The starting design is a nanobody of 113 residues that lies against a largely helical face of the anti-sigma B factor antagonist from Sanguibacter. Every structure and binding effect described here comes from computation, and none has been measured.

The starting binder: QVQLQESGGGLVQAGGSLRLSCAASGNASAFDLMGWYRQAPGKEREFVAAIYSDGDALYADSVKGRFTISRDNAKNTVYLQMNSLKPEDTAVYYCASILSLYWGQGTQVTVSS

The target: MGNAEVGAFALDDKNESRWILTGEIDISVHEKFREVWSVDRRSATPVDVDMSDVTFIDSSGLRILYDARRATPEDEVPTLTNVPERVRWIIDVTGLTEMFRLVPAAPES

Structure prediction before any mutation:
């Protein structure tokens, strides 16, 4: 009775500048993302990508993060919240840190 | 297994142009996101440009408008066209298979004032 972590993309119901990623982020999630967010669509405020429930991301999933930068106003950067360690490491070692603002999870009290 | 071989570096006067080439071989999936990095003496390696297999490209702010990354999928080759070169562009330029975290051996670019 096993289930794979199902990947998903959704816009926040109250704020379409907030993108919510869940589970394993792969090409199928990128295809769903493209059905919701066209390549030419722009956000009036910086995109905030919530990655709290992401368990895996591949190159197709990373492309969604690039599209967040493309959708964000030109002189601003998108925010990535609760970035998984592997994704943060890839961003750091590849020198892409200036394209995103990485926000850690709030500390537990 | 990915193999990357850079070429096209050299000495050029400020304002000049160079075109770098990166011949790639190996597993095709490693070529989805390819890029160029550079490292000047005494500095850390920095991102220059990247290109996806469908031709979508990214640039560092310092080179935007002056450098163009491109690729020829039939030849498995990635290019960096560098125009309006400045002395601060002097560095060893490395081709990269970004998601494989593999860099080539580099090619020297020297821009004289």
């Amino acid at each position: 009775m096993g289930n794979a972590e199902v990947g998903a993309f959704a816009l926040d119901d109250k704020n379409e500048s907030r993108w919510i990623l869940t589970g394993e982020i792969d090409i199928s999630v990128h295809e769903k993302f493209r059905e919701v967010w066209s390549v030419d669509r722009r956000s009036a405020t910086p995109v905030d990508v919530d990655m709290s429930d992401v368990t895996f991301i591949d190159s197709s999933g990373l492309r969604i993060l690039y599209d967040a930068r493309r959708a964000t106003p030109e002189d601003e950067v998108p925010t990535l919240t609760n970035v998984p360690e592997r994704v943060r490491w890839i961003i750091d070692v590849t020198g892409l840190t200036e394209m995103f603002r990485l926000v850690p999870a709030a500390p537990e009290s | 297994q990915v193999q990357l071989q850079e070429s096209g570096g050299g000495l050029v006067q400020a304002g000049g142009s160079l075109r770098l080439s990166c011949a790639a071989s190996g597993n095709a999936s490693a070529f989805d996101l390819m890029g160029w990095y550079r490292q000047a003496p005494g500095k850390e390696r920095e991102f220059v440009a990247a290109i996806y297999s469908d031709g979508d490209a990214l640039y560092a702010d310092s080179v935007k408008g002056r450098f163009t990354i491109s690729r020829d999928n039939a030849k498995n080759t990635v290019y960096l066209q560098m125009n309006s070169l400045k002395p601060e562009d002097t560095a060893v330029y490395y081709c990269a298979s970004i998601l494989s975290l593999y860099w080539g051996q580099g090619t020297q670019v020297t821009v004289s004032s």

Residues are numbered sequentially along each chain, without an antibody scheme. In the binder's CDR2, Tyr52 rests on target Tyr66, Asp56 forms a salt bridge with Arg70, and Leu58 lies against Met99. In CDR3, Ile98, Leu99 and Leu101 meet target Thr94, Leu62 and Trp89, respectively. The framework takes part too: Phe47 contacts target Leu96, and Tyr37 touches Thr94 and hydrogen-bonds to its backbone. Each step makes one swap in the binder, working from the best design so far.

The first swap is Asp32Glu, at a CDR1 residue with no steady hold on the target. Set against the starting design, the variant is predicted to be an equivalent binder. The longer glutamate reaches target Arg63 and forms a salt bridge, but an exposed ion pair may only repay the cost of shedding water and ordering a flexible side chain. Asp32 stays.

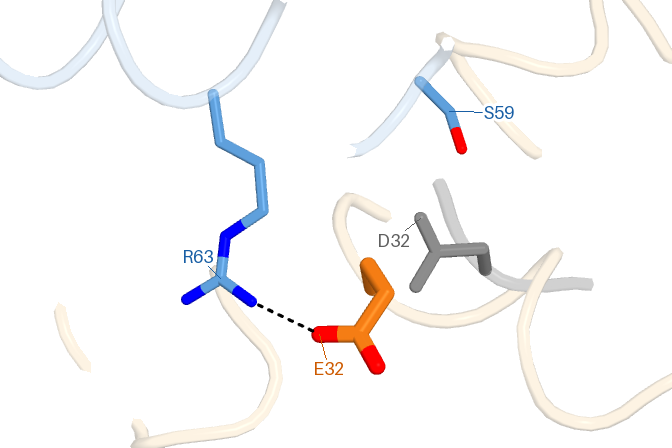
Asp32Glu near target Ser59 and Arg63, with the old side chain in gray, the new one in orange and the target's residues in blue. Dashes in these pictures mark polar contacts in a single prediction; a bond that most other predictions lack is treated as absent in the text.

Leu101Ile alters the CDR3 residue that rests on target Trp89. With it, the binder is expected to grip about the same. Isoleucine keeps that contact and also touches Val93, so this hydrophobic patch seems to accept either branching pattern. Leu101 is retained.

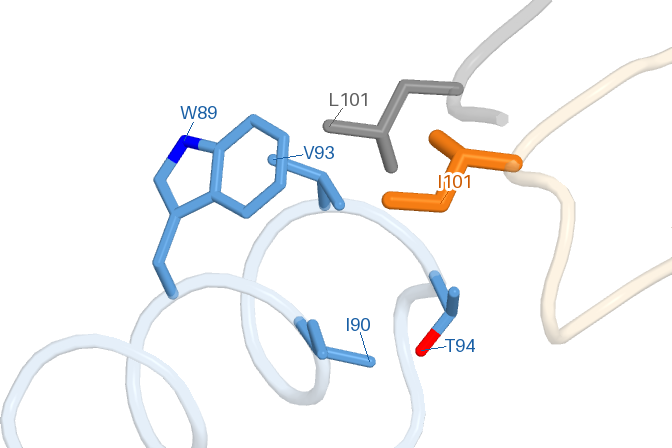
Leu101Ile with target Trp89, Ile90, Val93 and Thr94.

Tyr52Phe removes the hydroxyl from the CDR2 ring that lies against target Tyr66. This yields a binder predicted to grip just as firmly as the best design so far. The phenylalanine contacts Arg63 instead, which suggests that neither the hydroxyl nor the ring's exact placement contributes much. The swap is not adopted.

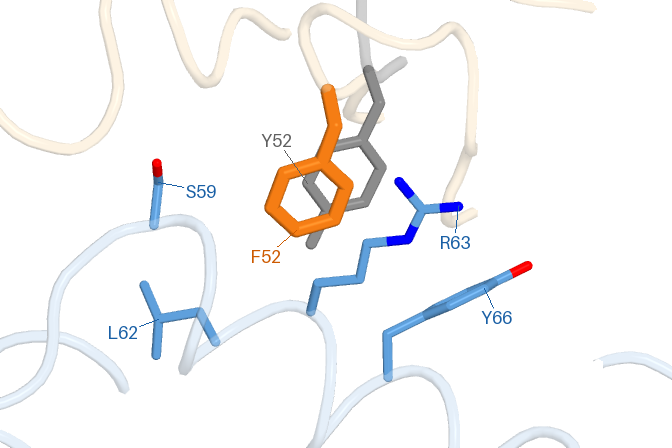
Tyr52Phe with target Ser59, Leu62, Arg63 and Tyr66.

Leu58Ala shortens the CDR2 side chain that meets target Met99. If it is made, the binder is predicted to bind worse. The variant has no reliable modelled pose, so its contacts cannot be read, but a methyl group probably covers too little of the nonpolar surface that leucine buries. Leu58 remains.

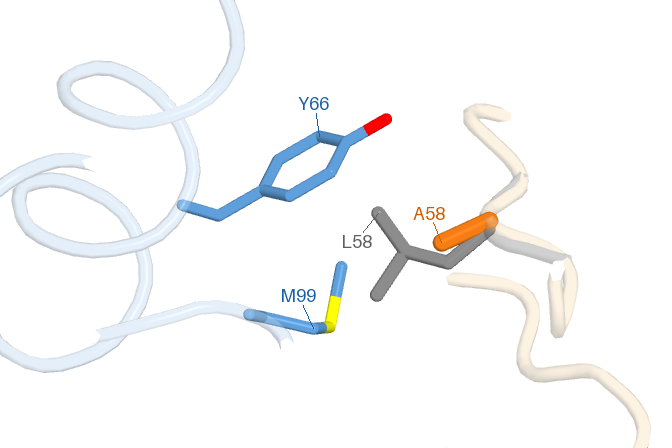
Leu58Ala, laid onto the earlier design's pose, with target Tyr66 and Met99.

Tyr52Asp puts a small acid in place of the ring beside target Tyr66. Against the best design so far, this variant is a stronger binder in the prediction. Asp52 still touches Tyr66 and forms salt bridges with Arg63 and Arg70, while the backbone of binder Asp56 gains a hydrogen bond to Tyr66. The arginines flank Tyr66 along one helix, and a carboxylate between them likely supplies the complementary charge that neither aromatic residue could. The swap is carried forward.

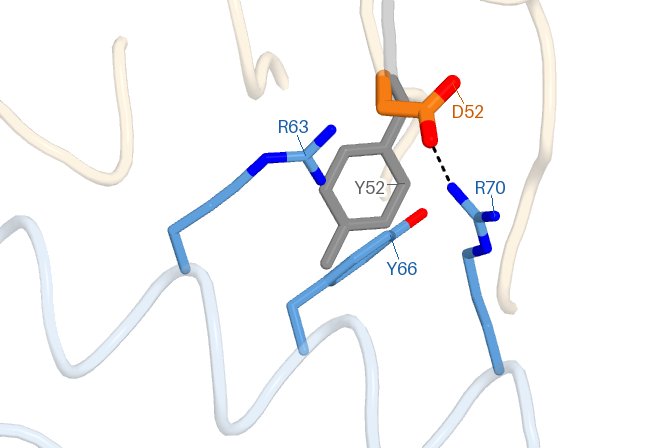
Tyr52Asp with target Arg63, Tyr66 and Arg70, the old binder laid onto the new pose.

Asp52Leu exchanges that acid, with its links to target Arg63, Tyr66 and Arg70, for a nonpolar side chain of similar shape. With leucine, the binder is predicted to grip far worse, and no dependable pose emerges. The likely lesson is that the advantage of aspartate lies in its charge, since leucine cannot pair with either arginine. Asp52 is kept.

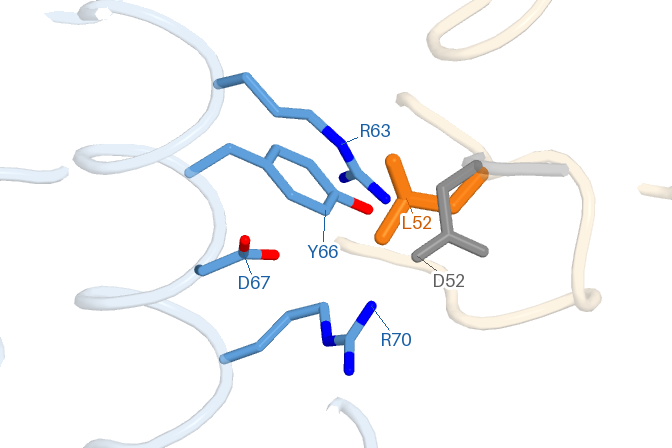
Asp52Leu, laid onto the earlier design's pose, with target Arg63, Tyr66, Asp67 and Arg70.

Leu99Val trims a CDR3 residue that now lies against target Leu62 and Arg63. It yields a binder expected to hold the target just as firmly. Valine gives up those contacts, and its backbone hydrogen-bonds to Ser59. A main-chain bond needs no particular side chain, which may be why the loss is tolerated. Leu99 stays.

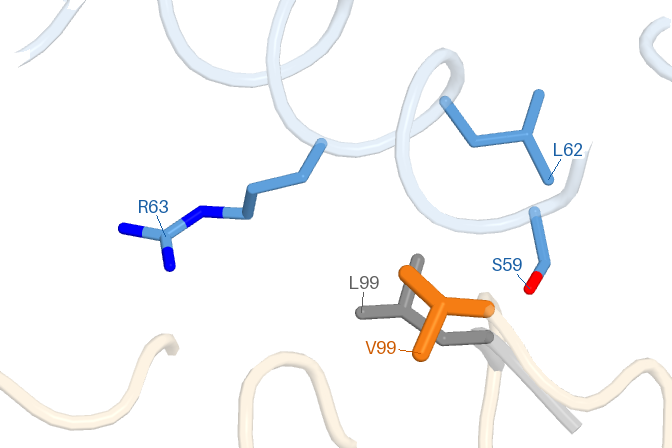
Leu99Val with target Ser59, Leu62 and Arg63.

Tyr59Ser removes a CDR2 ring that only grazes target Met99. If this swap is made, the binder is predicted to bind equally well. Serine makes no lasting contact with the target, so the ring's light touch was apparently worth little. The design keeps Tyr59.

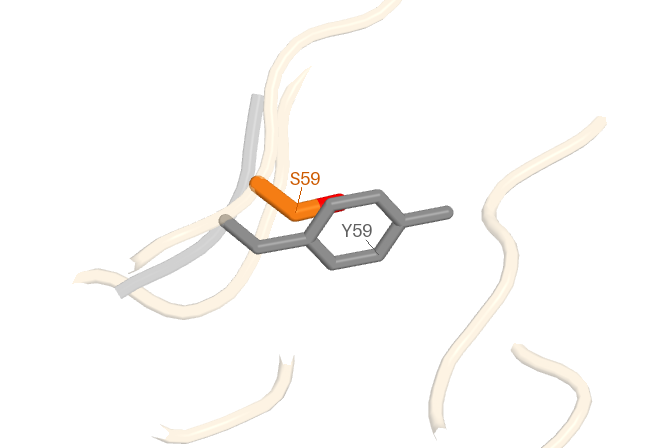
Tyr59Ser, with no target residue close enough to be drawn.

Leu99Thr brings a small polar side chain to the position next to target Leu62 and Arg63. The variant is computed to be the equal of the best design so far. Like valine, threonine hydrogen-bonds to Ser59 through its backbone, a further sign that side-chain character matters little here. Leucine is again retained.

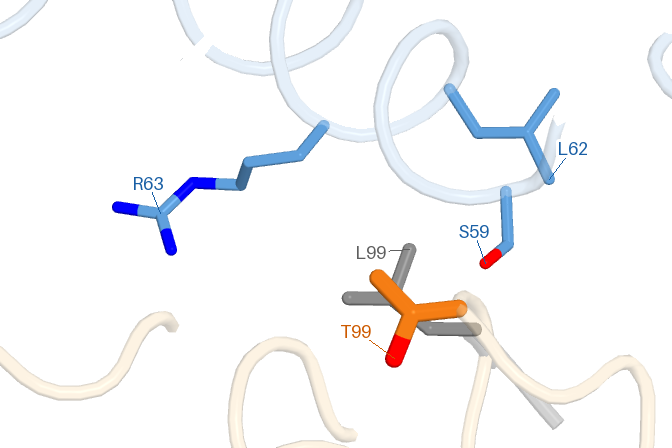
Leu99Thr with target Ser59, Leu62 and Arg63.

Ala28Pro changes a CDR1 residue that makes no regular contact with the target. With proline, the predicted grip is about the same. The new residue also stays clear of the interface, and any stiffening of the loop brings no evident benefit. Ala28 remains.

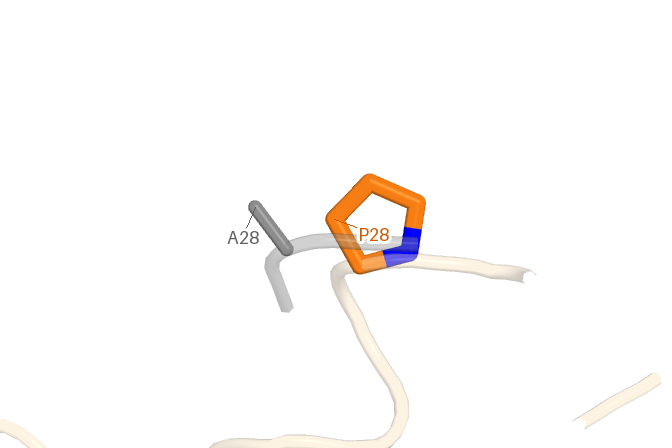
Ala28Pro, with no target residue near enough to be shown.

Asp56Tyr replaces a CDR2 acid that lies against target Arg70, forms a salt bridge with it, and hydrogen-bonds to Tyr66 through its backbone. The swap yields a binder predicted to grip far more firmly than the best design so far. Tyrosine loses the salt bridge but keeps the backbone bond and presses against both Tyr66 and Arg70, while binder Asp54 gains a contact with target Val39. With Asp52 already paired to Arg70, another acid may have been partly redundant, whereas a broad ring can bury surface against both an aromatic neighbour and the arginine's long side chain. Tyr56 is carried forward.

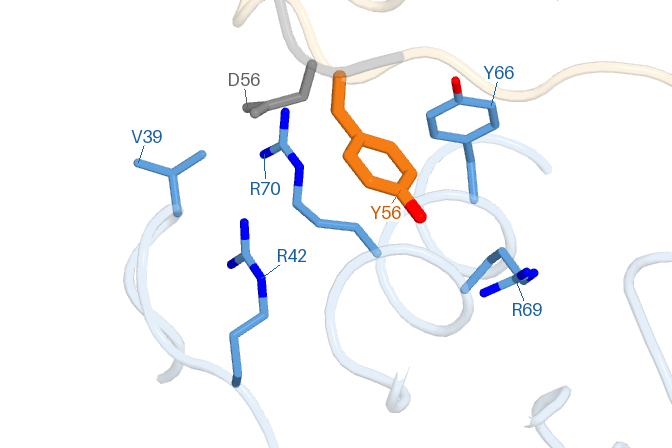
Asp56Tyr with target Val39, Arg42, Tyr66, Arg69 and Arg70.

Leu58Ile rearranges a side chain that by now touches target Tyr66, Arg69 and Met99. If it is made, the binder is expected to bind equally well. Isoleucine keeps Tyr66 and Met99 but loses Arg69, and the backbone of binder Ala50 gains a hydrogen bond to Tyr66. Taken with the alanine result, this suggests that position 58 needs nonpolar bulk more than an exact shape. Leu58 stays.

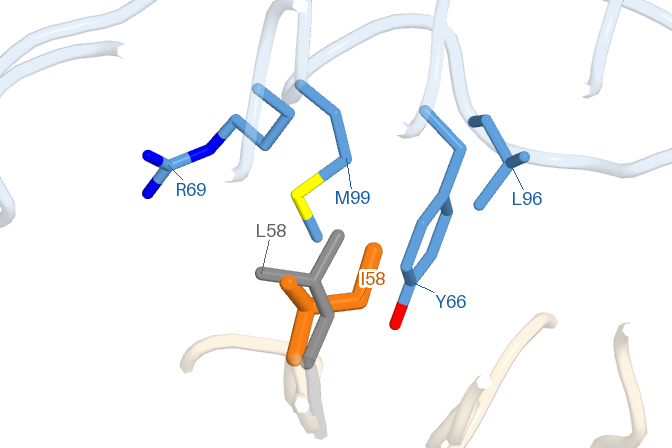
Leu58Ile with target Tyr66, Arg69, Leu96 and Met99.

Ala50Met lengthens a small CDR2 residue that sits against target Tyr66. Set against the best design so far, the variant is predicted to be a weaker binder. Methionine touches Leu96 as well as Tyr66, and binder Lys64 gains a salt bridge with target Glu74, but binder Phe47 loses its contact with Gly95. The extra bulk may nudge the two surfaces out of their close fit. Ala50 is kept.

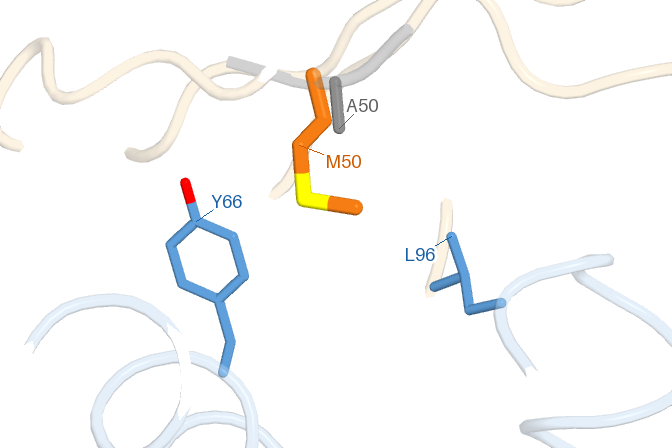
Ala50Met with target Tyr66 and Leu96.

Leu33Gly removes the CDR1 side chain that rests on target Tyr66. With glycine, the binder is predicted to grip far worse. No trustworthy pose is found, but the swap plausibly leaves a gap beside the tyrosine and loosens the binder's backbone. Leu33 remains.

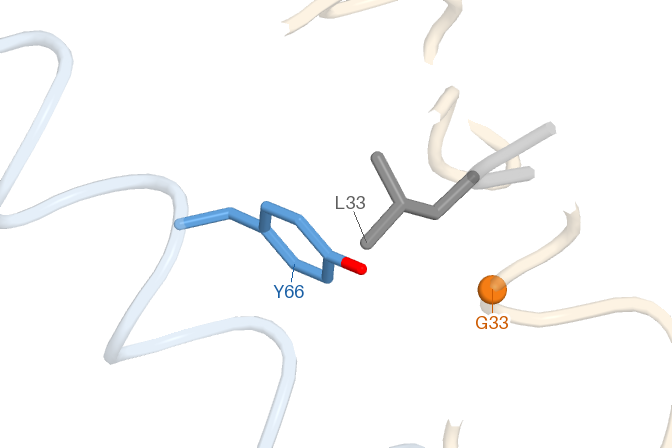
Leu33Gly with target Tyr66.

Leu33Phe offers target Tyr66 an aromatic ring in place of the same leucine. This yields a binder expected to grip less firmly. Phenylalanine keeps the Tyr66 contact and reaches Leu96, so lost contacts do not explain the decline. Considered with glycine, it points to a space suited to a medium-sized side chain, where a rigid ring fits awkwardly. Leucine stays.

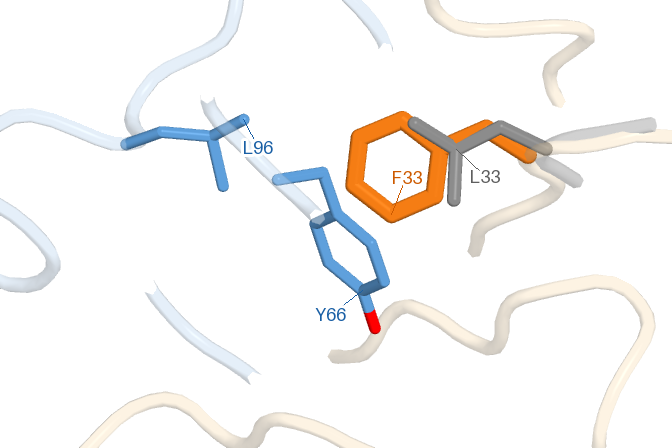
Leu33Phe with target Tyr66 and Leu96.

Ala57Leu enlarges a CDR2 residue that just brushes target Tyr66. If it is made, the binder is predicted to bind worse. Leucine touches Tyr66 no more than alanine did, and the contacts offer no explanation for the loss. Ala57 is retained.

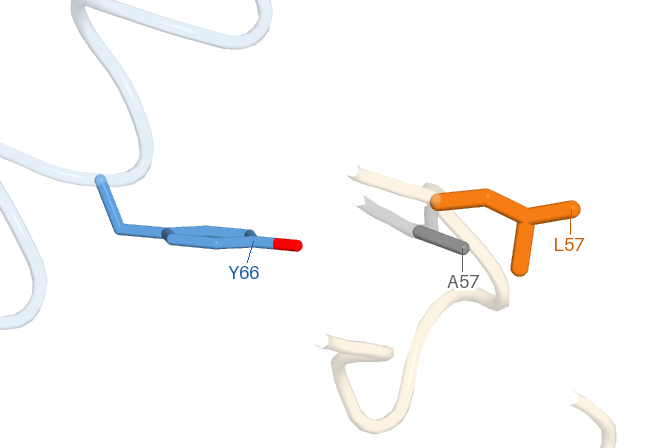
Ala57Leu with target Tyr66.

Leu99Ile alters a residue that at this stage contacts target Leu62 and Arg63 and hydrogen-bonds to Ser59 through its backbone. The variant is a predicted match for the best design so far. Isoleucine keeps the hydrogen bond and leans on Ser60 instead. As with valine and threonine, the main chain seems to supply what this position needs, and Leu99 stays.

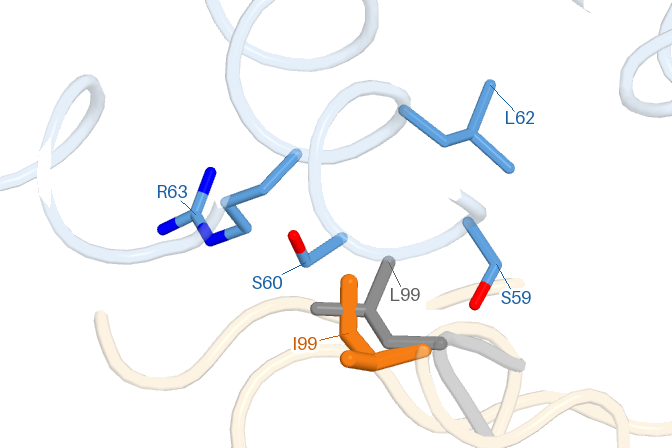
Leu99Ile with target Ser59, Ser60, Leu62 and Arg63.

Ile98Leu moves the branch point of the CDR3 side chain that lies against target Thr94. With it, the binder is predicted to grip better. Leucine keeps Thr94 and reaches Leu62. Binder Leu33 also gains a contact with Leu62, and the backbone of Ala50 hydrogen-bonds to target Tyr66. Branching farther from the main chain probably lets the nonpolar side chains settle more closely around Leu62. The swap is adopted.

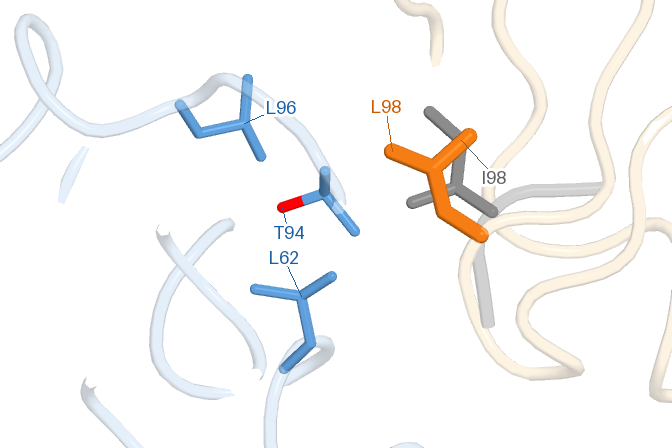
Ile98Leu with target Leu62, Thr94 and Leu96.

The best design overall carries Tyr52Asp + Asp56Tyr + Ile98Leu. It is predicted to bind far better than the starting design, and its interface is modelled with confidence.

Its sequence: QVQLQESGGGLVQAGGSLRLSCAASGNASAFDLMGWYRQAPGKEREFVAAIDSDGYALYADSVKGRFTISRDNAKNTVYLQMNSLKPEDTAVYYCASLLSLYWGQGTQVTVSS

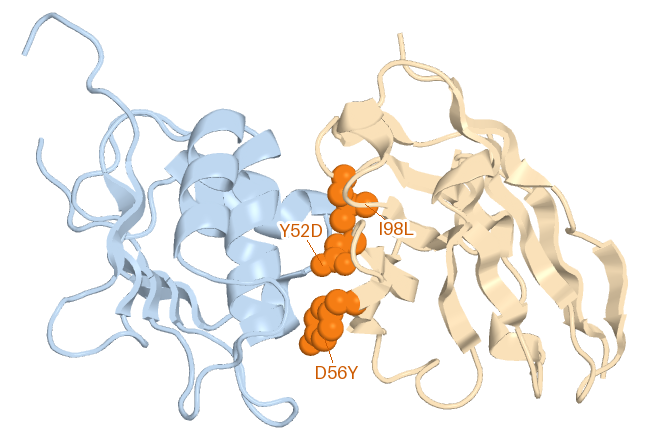
The whole final complex, with the target in pale blue, the binder in pale orange and the side chains that differ from the start as orange spheres.

The predictions favor a binder that surrounds target Tyr66 with well-fitted side chains: leucine at position 33, a small alanine at 50, tyrosine at 56, and leucine or isoleucine at 58. For the neighbouring arginines they favor aspartate at 52, paired with Arg63 and Arg70. In the final model, binder Asp32 also pairs with Arg63, and Asp54 with Arg34, Arg63 and Arg70. Acid is not preferred everywhere, however, since position 56 does far better with tyrosine.

On the nonpolar side of the site, the predictions favor leucine at binder position 98, against target Leu62 and Thr94, and accept leucine or isoleucine at 101, against Trp89. Framework Tyr37 and Phe47 cover the target from Thr94 to Met99, though neither was varied. Positions 28, 32, 59 and 99 tolerate the swaps tried. The changes to avoid, on these predictions, are losing the charge at 52, stripping the side chain at 33 or 58, and adding bulk at 33, 50 or 57, even where the larger residue reaches more of the target.